Recognition of a DUF952 domain-containing protein by a nanobody

The site considered here on a DUF952 domain-containing protein mixes tyrosine rings and small nonpolar side chains with exposed backbone and charges of both signs. A binder must cover the nonpolar surface while compensating for the water it strips from the polar groups nearby.

Target sequence: MSASEIYKIINKDEWAAAEAAGVFKGASIDLTDGYIHFSTPAQAPETAALHFTGQEGLLLVSVSTDALGDALKWEASRGGDLFPHLYAPLEMSHVTRVDDLPVGTDGKHLFPAHVAAVGESS

Starting nanobody: EVQLVESGGGLVQAGGSLRLSCVASGITIRDLAMAWYRQPPGNERDWVATIKGERLRYADSVKGRFTVSRDNAKNTLYLQMNSLEPEDTATYYCWDWTNDIWGQGTLVTVSS

The two are predicted to dock like this:
Amino acid sequence: MSASEIYKIINKDEWAAAEAAGVFKGASIDLTDGYIHFSTPAQAPETAALHFTGQEGLLLVSVSTDALGDALKWEASRGGDLFPHLYAPLEMSHVTRVDDLPVGTDGKHLFPAHVAAVGESS
Amino acid sequence: EVQLVESGGGLVQAGGSLRLSCVASGITIRDLAMAWYRQPPGNERDWVATIKGERLRYADSVKGRFTVSRDNAKNTLYLQMNSLEPEDTATYYCWDWTNDIWGQGTLVTVSS
């Protein structure tokens, strides 16, 4: 079970602080849980819908799974699906790209084409 | 004022056991996400284990051999290391993930 890229949805101000520090040590939920929550391409739109609906000022941070090693665990969450959990801080050098994640007119976030294409493929 | 102090490291033969301690002062660790990391000589720090409440998680390389635990009365985090191998040689650090505080480390050397 693996995706080659995984995504973090995060507020712009929080990400700016991580960039300044050279490392992302987790958003508030990550600090509470003791691992950084990520989503696969297929999971990211649902994550946005469940936890971020209507929120502006968000970024989609892309990370290659190859860079993360043993600290990346694929663990069952509610519903039985495996979600990527990183048991380490995220180094800026492992980030492949950062995209704006704007809110559309229906209140849902507009994902970059590369993520939406994966979710639309069959 | 907030400090994490690791101890219990040393030289041990392969197949042996060692228990590391991380004593916290200036903060109560009971409800915090706490972790053990290790830095092998000449390498980056690697995650070893995490404890949060009753949730325990381990790197695959140590699963079944290492056990993380917490004694709330002593405000101390432990790492029990069994069936030690030379590749377990490293400086071991405890980390308060919640507050981003690291200890200074304790050296474990496993000889063949």
């Amino acid at each position: 079970m693996s995706a080659s890229e995984i995504y973090k949805i995060i507020n712009k101000d929080e990400w700016a602080a991580a960039e300044a520090a050279g490392v992302f040590k987790g958003a508030s939920i990550d600090l509470t849980d003791g691992y950084i929550h990520f989503s696969t391409p297929a999971q990211a739109p649902e994550t946005a819908a469940l936890h971020f609906t209507g929120q502006e000022g968000l970024l989609l941070v892309s990370v290659s799974t190859d860079a993360l090693g043993d600290a990346l665990k694929w663990e069952a969450s509610r519903g039985g699906d495996l979600f990527p959990h990183l048991y380490a801080p995220l180094e800026m050098s492992h980030v492949t790209r950062v995209d704006d994640l704007p809110v559309g007119t229906d209140g849902k976030h507009l994902f970059p084409a590369h993520v939406a294409a994966v979710g639309e493929s069959s | 004022e907030v400090q994490l102090v690791e101890s219990g490291g040393g030289l041990v033969q392969a197949g042996g056991s060692l228990r590391l301690s991380c004593v916290a002062s200036g903060i109560t660790i009971r409800d915090l996400a706490m972790a053990w990391y290790r830095q092998p000589p000449g390498n980056e720090r690697d995650w070893v284990a995490t404890i949060k409440g009753e949730r325990l998680r381990y790197a695959d390389s140590v699963k079944g051999r290492f056990t993380v635990s917490r004694d709330n009365a002593k405000n101390t985090l432990y790492l029990q290391m069994n069936s030690l191998e030379p590749e377990d040689t490293a400086t071991y650090y405890c980390w308060d993930w919640t507050n981003d505080i690291w200890g200074q480390g304790t050296l474990v050397t496993v000889s063949s």

All structures and outcomes here are computed predictions, not measurements, and real binding may differ. Residues are numbered sequentially along each chain, not by an antibody scheme.

Initially, the binder's framework residues Tyr37 and Trp47, CDR2 residues Thr50 and Arg57, and CDR3 residue Trp97 surround target Tyr87. Each variant is made from the running best, at first this starting design.

Relative to the running best, W95F is predicted to favor complex formation. In CDR3, Trp95 rests against target Pro89, whereas Phe95 has no steady target contact. Binder Trp97 loses a hydrogen bond to the backbone of target Lys25 but reaches Ile36, and binder Lys52 gains one to the backbone of target Thr32. The smaller ring may let its neighbors settle better. The swap is kept.

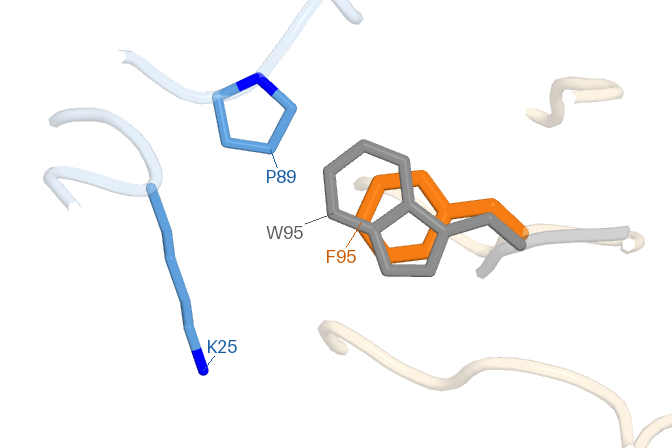
W95F beside target Lys25 and Pro89, with the old side chain gray, the new one orange and target residues blue. Dashes in these pictures mark polar contacts in a single prediction; some don't hold up in repeat predictions, and the text doesn't count them.

The variant with Y58H and D100F is expected to bind the target better. In CDR3, Phe100 gives up the aspartate's salt bridge to target Lys25 but lies against both that lysine and Pro89. In CDR2, His58 only grazes target Lys73, losing a backbone hydrogen bond. Added nonpolar contact may outweigh these losses, though neither swap is tested alone. Both are carried forward.

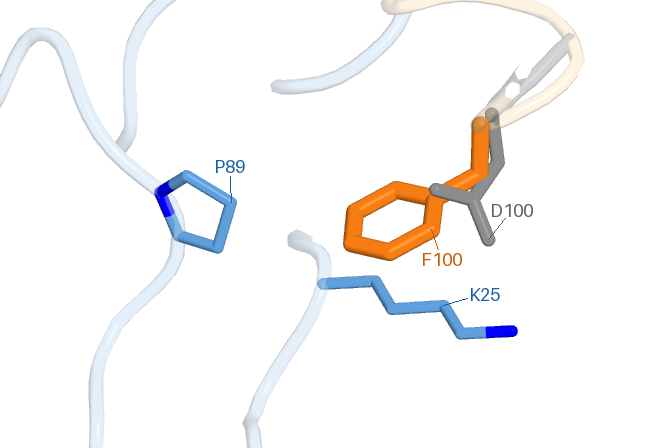
D100F with target Lys25 and Pro89.

Once K52F and F100Q are in place, the modelled binder holds the target far more loosely. In CDR2, Phe52 touches target Thr32 and Asp33 but lacks the lysine's hydrogen bond. Binder Gln100 stays on target Lys25 and exchanges Pro89 for Leu31, while binder Trp97 loses its hydrogen bond to the backbone of target Gly34. Either swap could be responsible, and both are dropped.

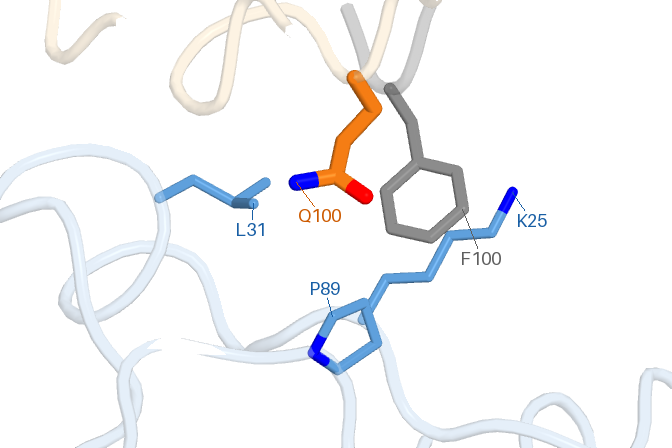
F100Q with target Lys25, Leu31 and Pro89.

Predicted binding, given R55S and A59V in CDR2, stays level. Ser55 loses the arginine's hydrogen bond to the backbone of target Asp33. Val59 settles against target Asp70, while binder Asp60 and Ser61 lose their backbone hydrogen bonds to it and the two like-charged aspartates separate. Gains and losses may cancel, and the running best stands.

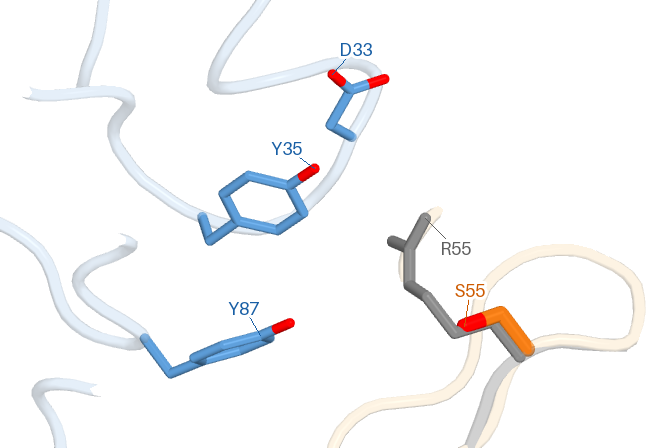
R55S with target Asp33, Tyr35 and Tyr87.

Compared with the running best, T50R, K52D and R57M are predicted to disfavor complex formation strongly. The replaced CDR2 residues supplied packing against target Tyr87, a hydrogen bond to Thr32 and a salt bridge to Glu75. The variant cannot be placed reliably on the target, so its contacts are unknown and no single swap can be blamed. It is discarded.

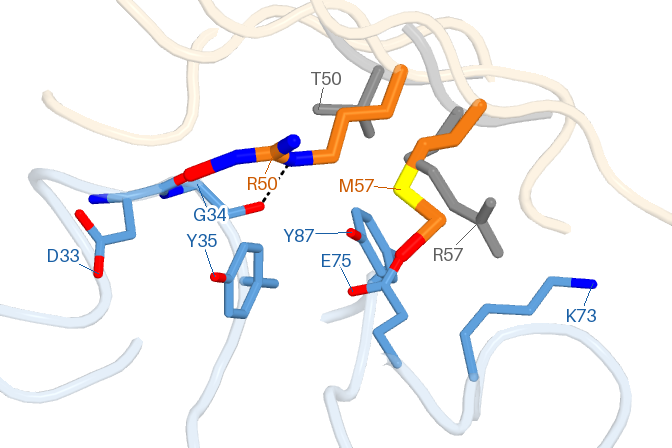
T50R and R57M with target Asp33, Gly34, Tyr35, Lys73, Glu75 and Tyr87.

The W97M variant is expected to bind far worse. Binder Trp97 spans target Gly34, Tyr35, Ile36, Tyr87, Ala88 and Pro89, and hydrogen-bonds to the Gly34 backbone. With methionine, no dependable bound structure emerges. A flexible thioether probably cannot replace the broad indole and its NH donor, and tryptophan stays.

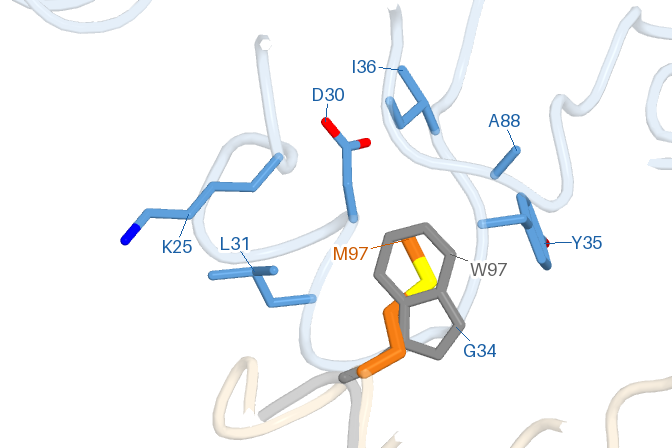
W97M with target Lys25, Leu31, Gly34, Tyr35, Ile36 and Ala88.

With T50N in place, the binder is predicted to bind much as before. Asn50 preserves the threonine's contact with target Tyr87 and adds a hydrogen bond to the Gly34 backbone, while binder Thr98 gains one to the backbone of target Leu31. These bonds may only repay the cost of displacing water. The swap is not kept.

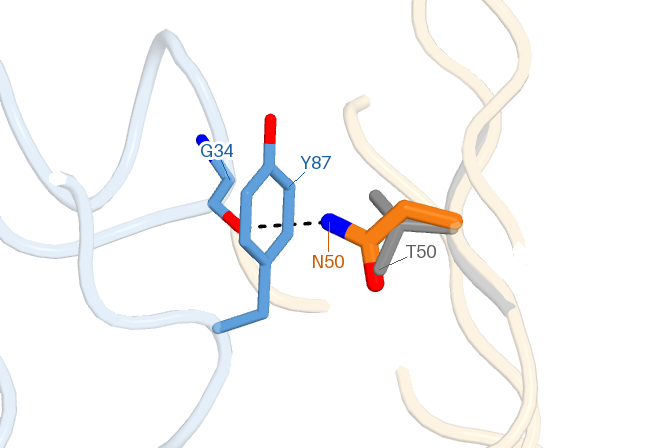
T50N with target Gly34 and Tyr87.

Computed binding, given W97L, drops sharply, and the binder's placement becomes uncertain. Leucine is nonpolar, but its side chain cannot donate a hydrogen bond to target Gly34 and is probably too small to cover both the Tyr35 and Tyr87 loops. As with methionine, hydrophobicity alone seems insufficient, and Trp97 remains.

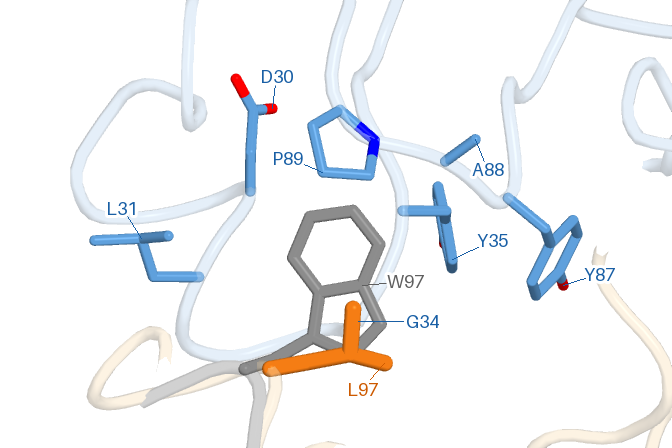
W97L, laid onto the earlier design's pose, with target Leu31, Gly34, Tyr35, Tyr87, Ala88 and Pro89.

Relative to the running best, R55K, R57I and T98L are predicted to favor complex formation. The salt bridge to target Glu75 passes from binder Arg57 to Lys55, which also hydrogen-bonds to target Tyr87 in place of Arg55's bond to the Asp33 backbone. Ile57 lies against target Lys73 and Tyr87. In CDR3, Leu98 only brushes target Leu31, as threonine did. The benefit may come from dividing charge pairing and packing between two residues, although the swaps are not separated. All three are kept.

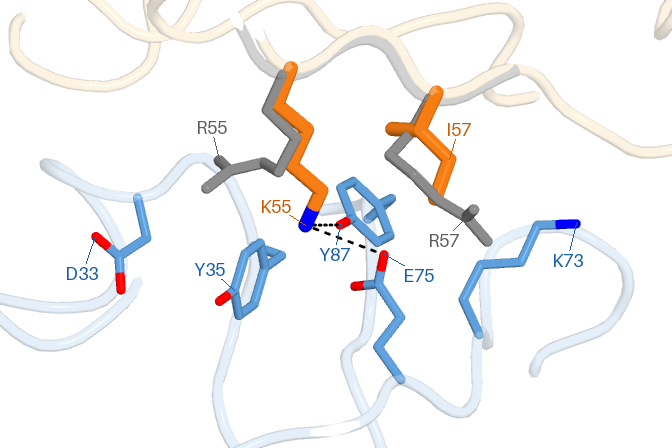
R57I and R55K with target Asp33, Tyr35, Lys73, Glu75 and Tyr87.

The variant with T50Y and I57T is expected to bind about as well. Tyr50 extends beyond target Tyr87 to Asp33, Gly34 and Tyr35, hydrogen-bonding to the Asp33 backbone, and Thr57 keeps the isoleucine's partners. Binder Lys52 gains a salt bridge to target Asp33, while binder Asp60 loses its backbone bond to target Asp70. The broader contact brings no clear advantage, and neither swap is retained.

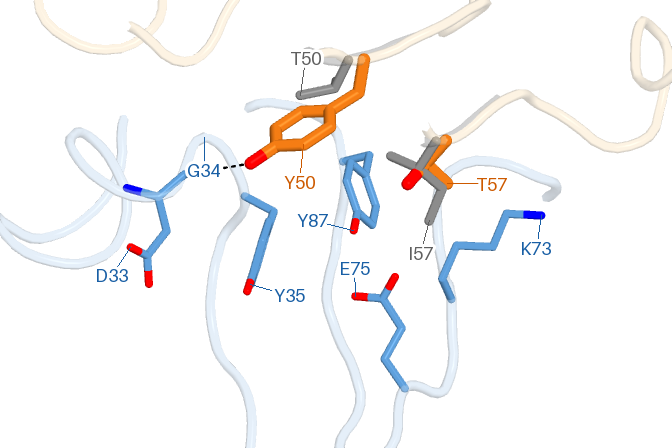
T50Y and I57T with target Asp33, Gly34, Tyr35, Lys73 and Tyr87.

Once F95S is made, the modelled binder holds the target more loosely. Phe95 only skims target Pro89, and Ser95 makes no lasting contact, but binder Trp97 now loses its own contact with that proline. The phenyl ring may therefore support neighboring binder residues, and it stays.

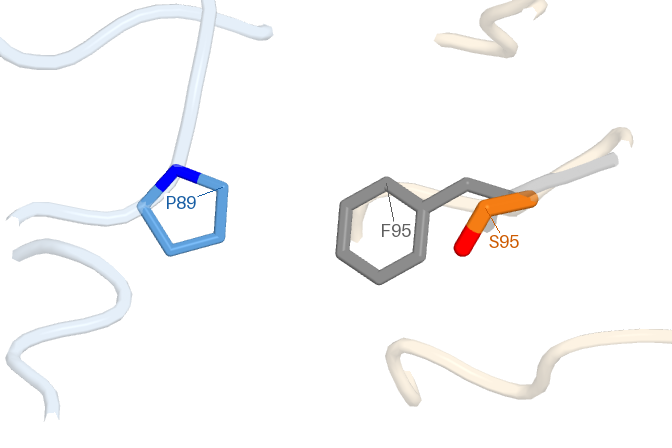
F95S with target Pro89.

Predicted binding, given K52S and F100N, drops. Ser52 hydrogen-bonds to the target backbone at Asp33 instead of Thr32, and Asn100 keeps target Lys25 but loses Pro89. Binder Asp60 also loses its backbone bond to target Asp70. Like the Gln100 variant, this suggests a role for the ring against Pro89, but binder position 52 changes in both cases. The pair is set aside.

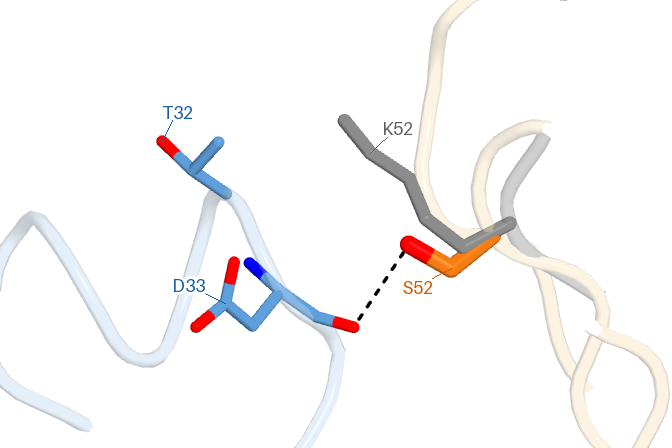
K52S with target Thr32 and Asp33.

Against the running best, A33S is predicted to disfavor complex formation. In CDR1, binder Ala33 lightly touches the target from Leu31 to Gly34. Serine adds hydrogen bonds to the backbones of target Thr32, Asp33 and Gly34, so the contacts do not explain the loss. Burying a hydroxyl may cost more than those bonds return. Alanine is retained.

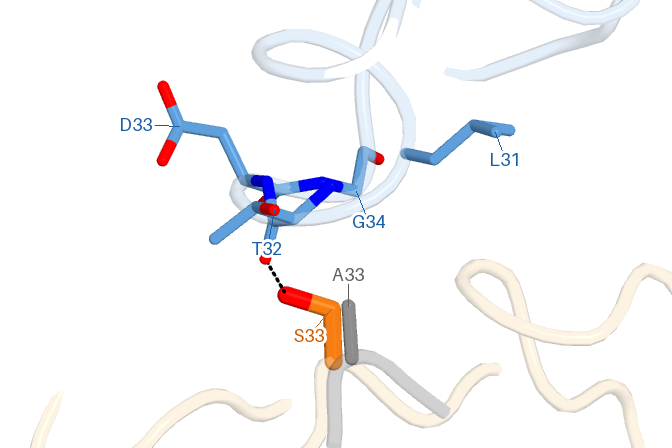
A33S with target Leu31, Thr32, Asp33 and Gly34.

The A59G variant is expected to bind about as well. Binder Ala59 has only glancing contact with target Asp70 and Lys73. Glycine still grazes Asp70, and binder Asp60 now rests against that residue. The methyl group seems to matter little, and the running best is unchanged.

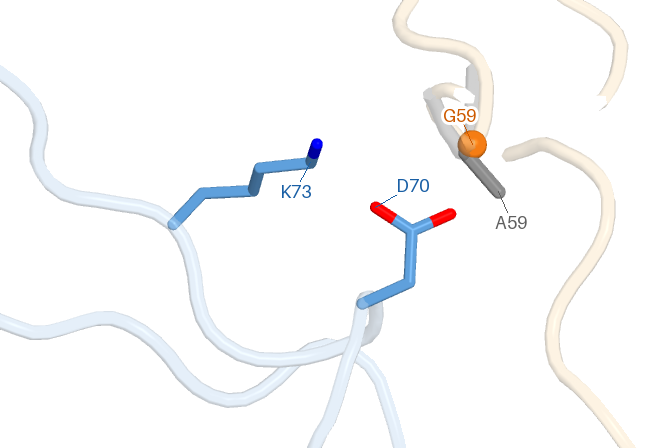
A59G with target Asp70 and Lys73.

With T50H, I57D and L98T in place, the binder is predicted to bind more loosely. His50 adds contact with target Gly34 and a hydrogen bond to the Asp33 backbone, while Thr98, like leucine, scarcely meets target Leu31. Asp57 hydrogen-bonds to target Tyr87 but no longer lies against Lys73, and it brings negative charge near Glu75. Binder Trp97 also loses contact with target Tyr87. Repulsion and poorer packing are plausible causes, and none of the swaps is kept.

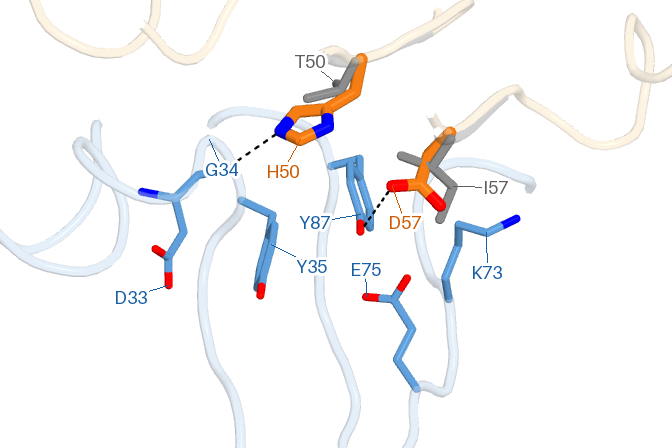
I57D and T50H with target Asp33, Gly34, Lys73, Glu75 and Tyr87.

Computed binding, given F95N, falls steeply. Asn95 loses the ring's faint touch on target Pro89, and binder Phe100 gains contact with target Leu31. These small changes do not explain so large an effect. Together with the serine result, it suggests that a polar residue here unsettles the binder's own packing. Phe95 remains.

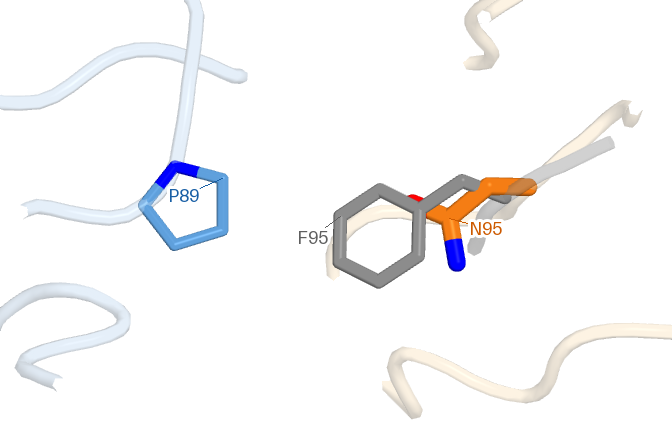
F95N with target Pro89.

Relative to the running best, A33H, K55T and W97F are predicted to disfavor complex formation greatly, leaving no trustworthy bound structure. Histidine may crowd the target backbone that alanine just touches, threonine cannot form the salt bridge to target Glu75, and phenylalanine lacks the indole donor for target Gly34. Their shares cannot be separated, and all are rejected.

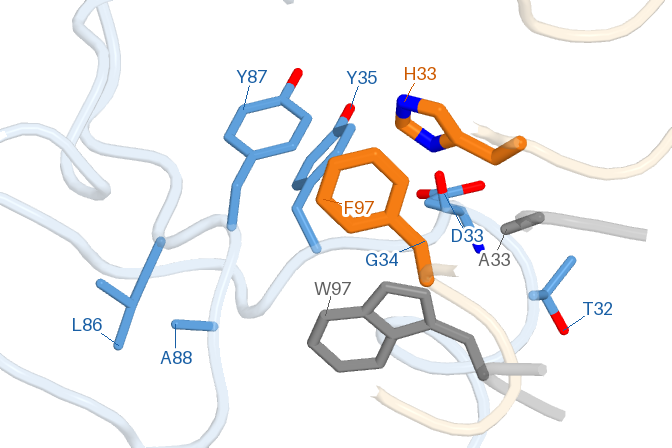
W97F and A33H with target Thr32, Asp33, Gly34, Tyr35, Tyr87 and Ala88.

The best design overall carries R55K, R57I, Y58H, W95F, T98L and D100F. It is predicted to bind far better than the starting nanobody, and its interface is modelled with confidence.

Final nanobody: EVQLVESGGGLVQAGGSLRLSCVASGITIRDLAMAWYRQPPGNERDWVATIKGEKLIHADSVKGRFTVSRDNAKNTLYLQMNSLEPEDTATYYCFDWLNFIWGQGTLVTVSS

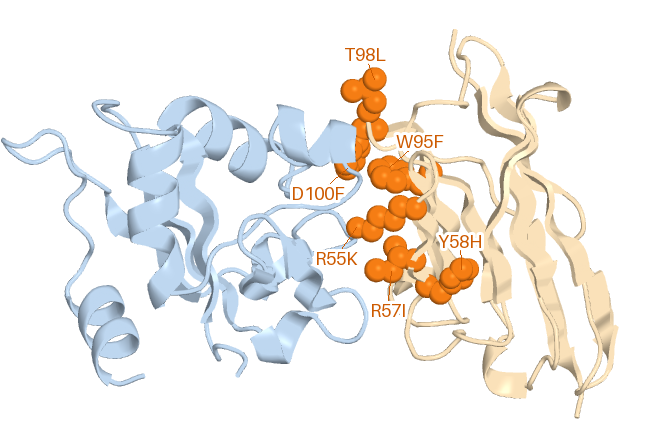
The final complex, with the target pale blue, the binder pale orange and side chains that differ from the start as orange spheres.

The predictions favor a tryptophan at binder position 97, spanning the target's Tyr35 and Tyr87 loops and hydrogen-bonding to the Gly34 backbone. Nearby, phenylalanine suits position 95 better than tryptophan or a small polar residue. Evidence from combined swaps supports Phe100 against target Lys25 and Pro89, Lys52 at the backbone of target Thr32, Lys55 paired with target Glu75, and an uncharged residue such as Ile57 against target Lys73 and Tyr87. Framework Tyr37, Trp47, Asp60 and Ser61 complete the interface but are never varied.

Binder positions 50 and 59 tolerate several side chains. The predictions argue against methionine or leucine at 97, serine or asparagine at 95, serine for alanine at 33 and, less certainly, an amide at 100 or an acid near target Glu75. Extra hydrogen bonds to the target's backbone do not by themselves improve predicted binding.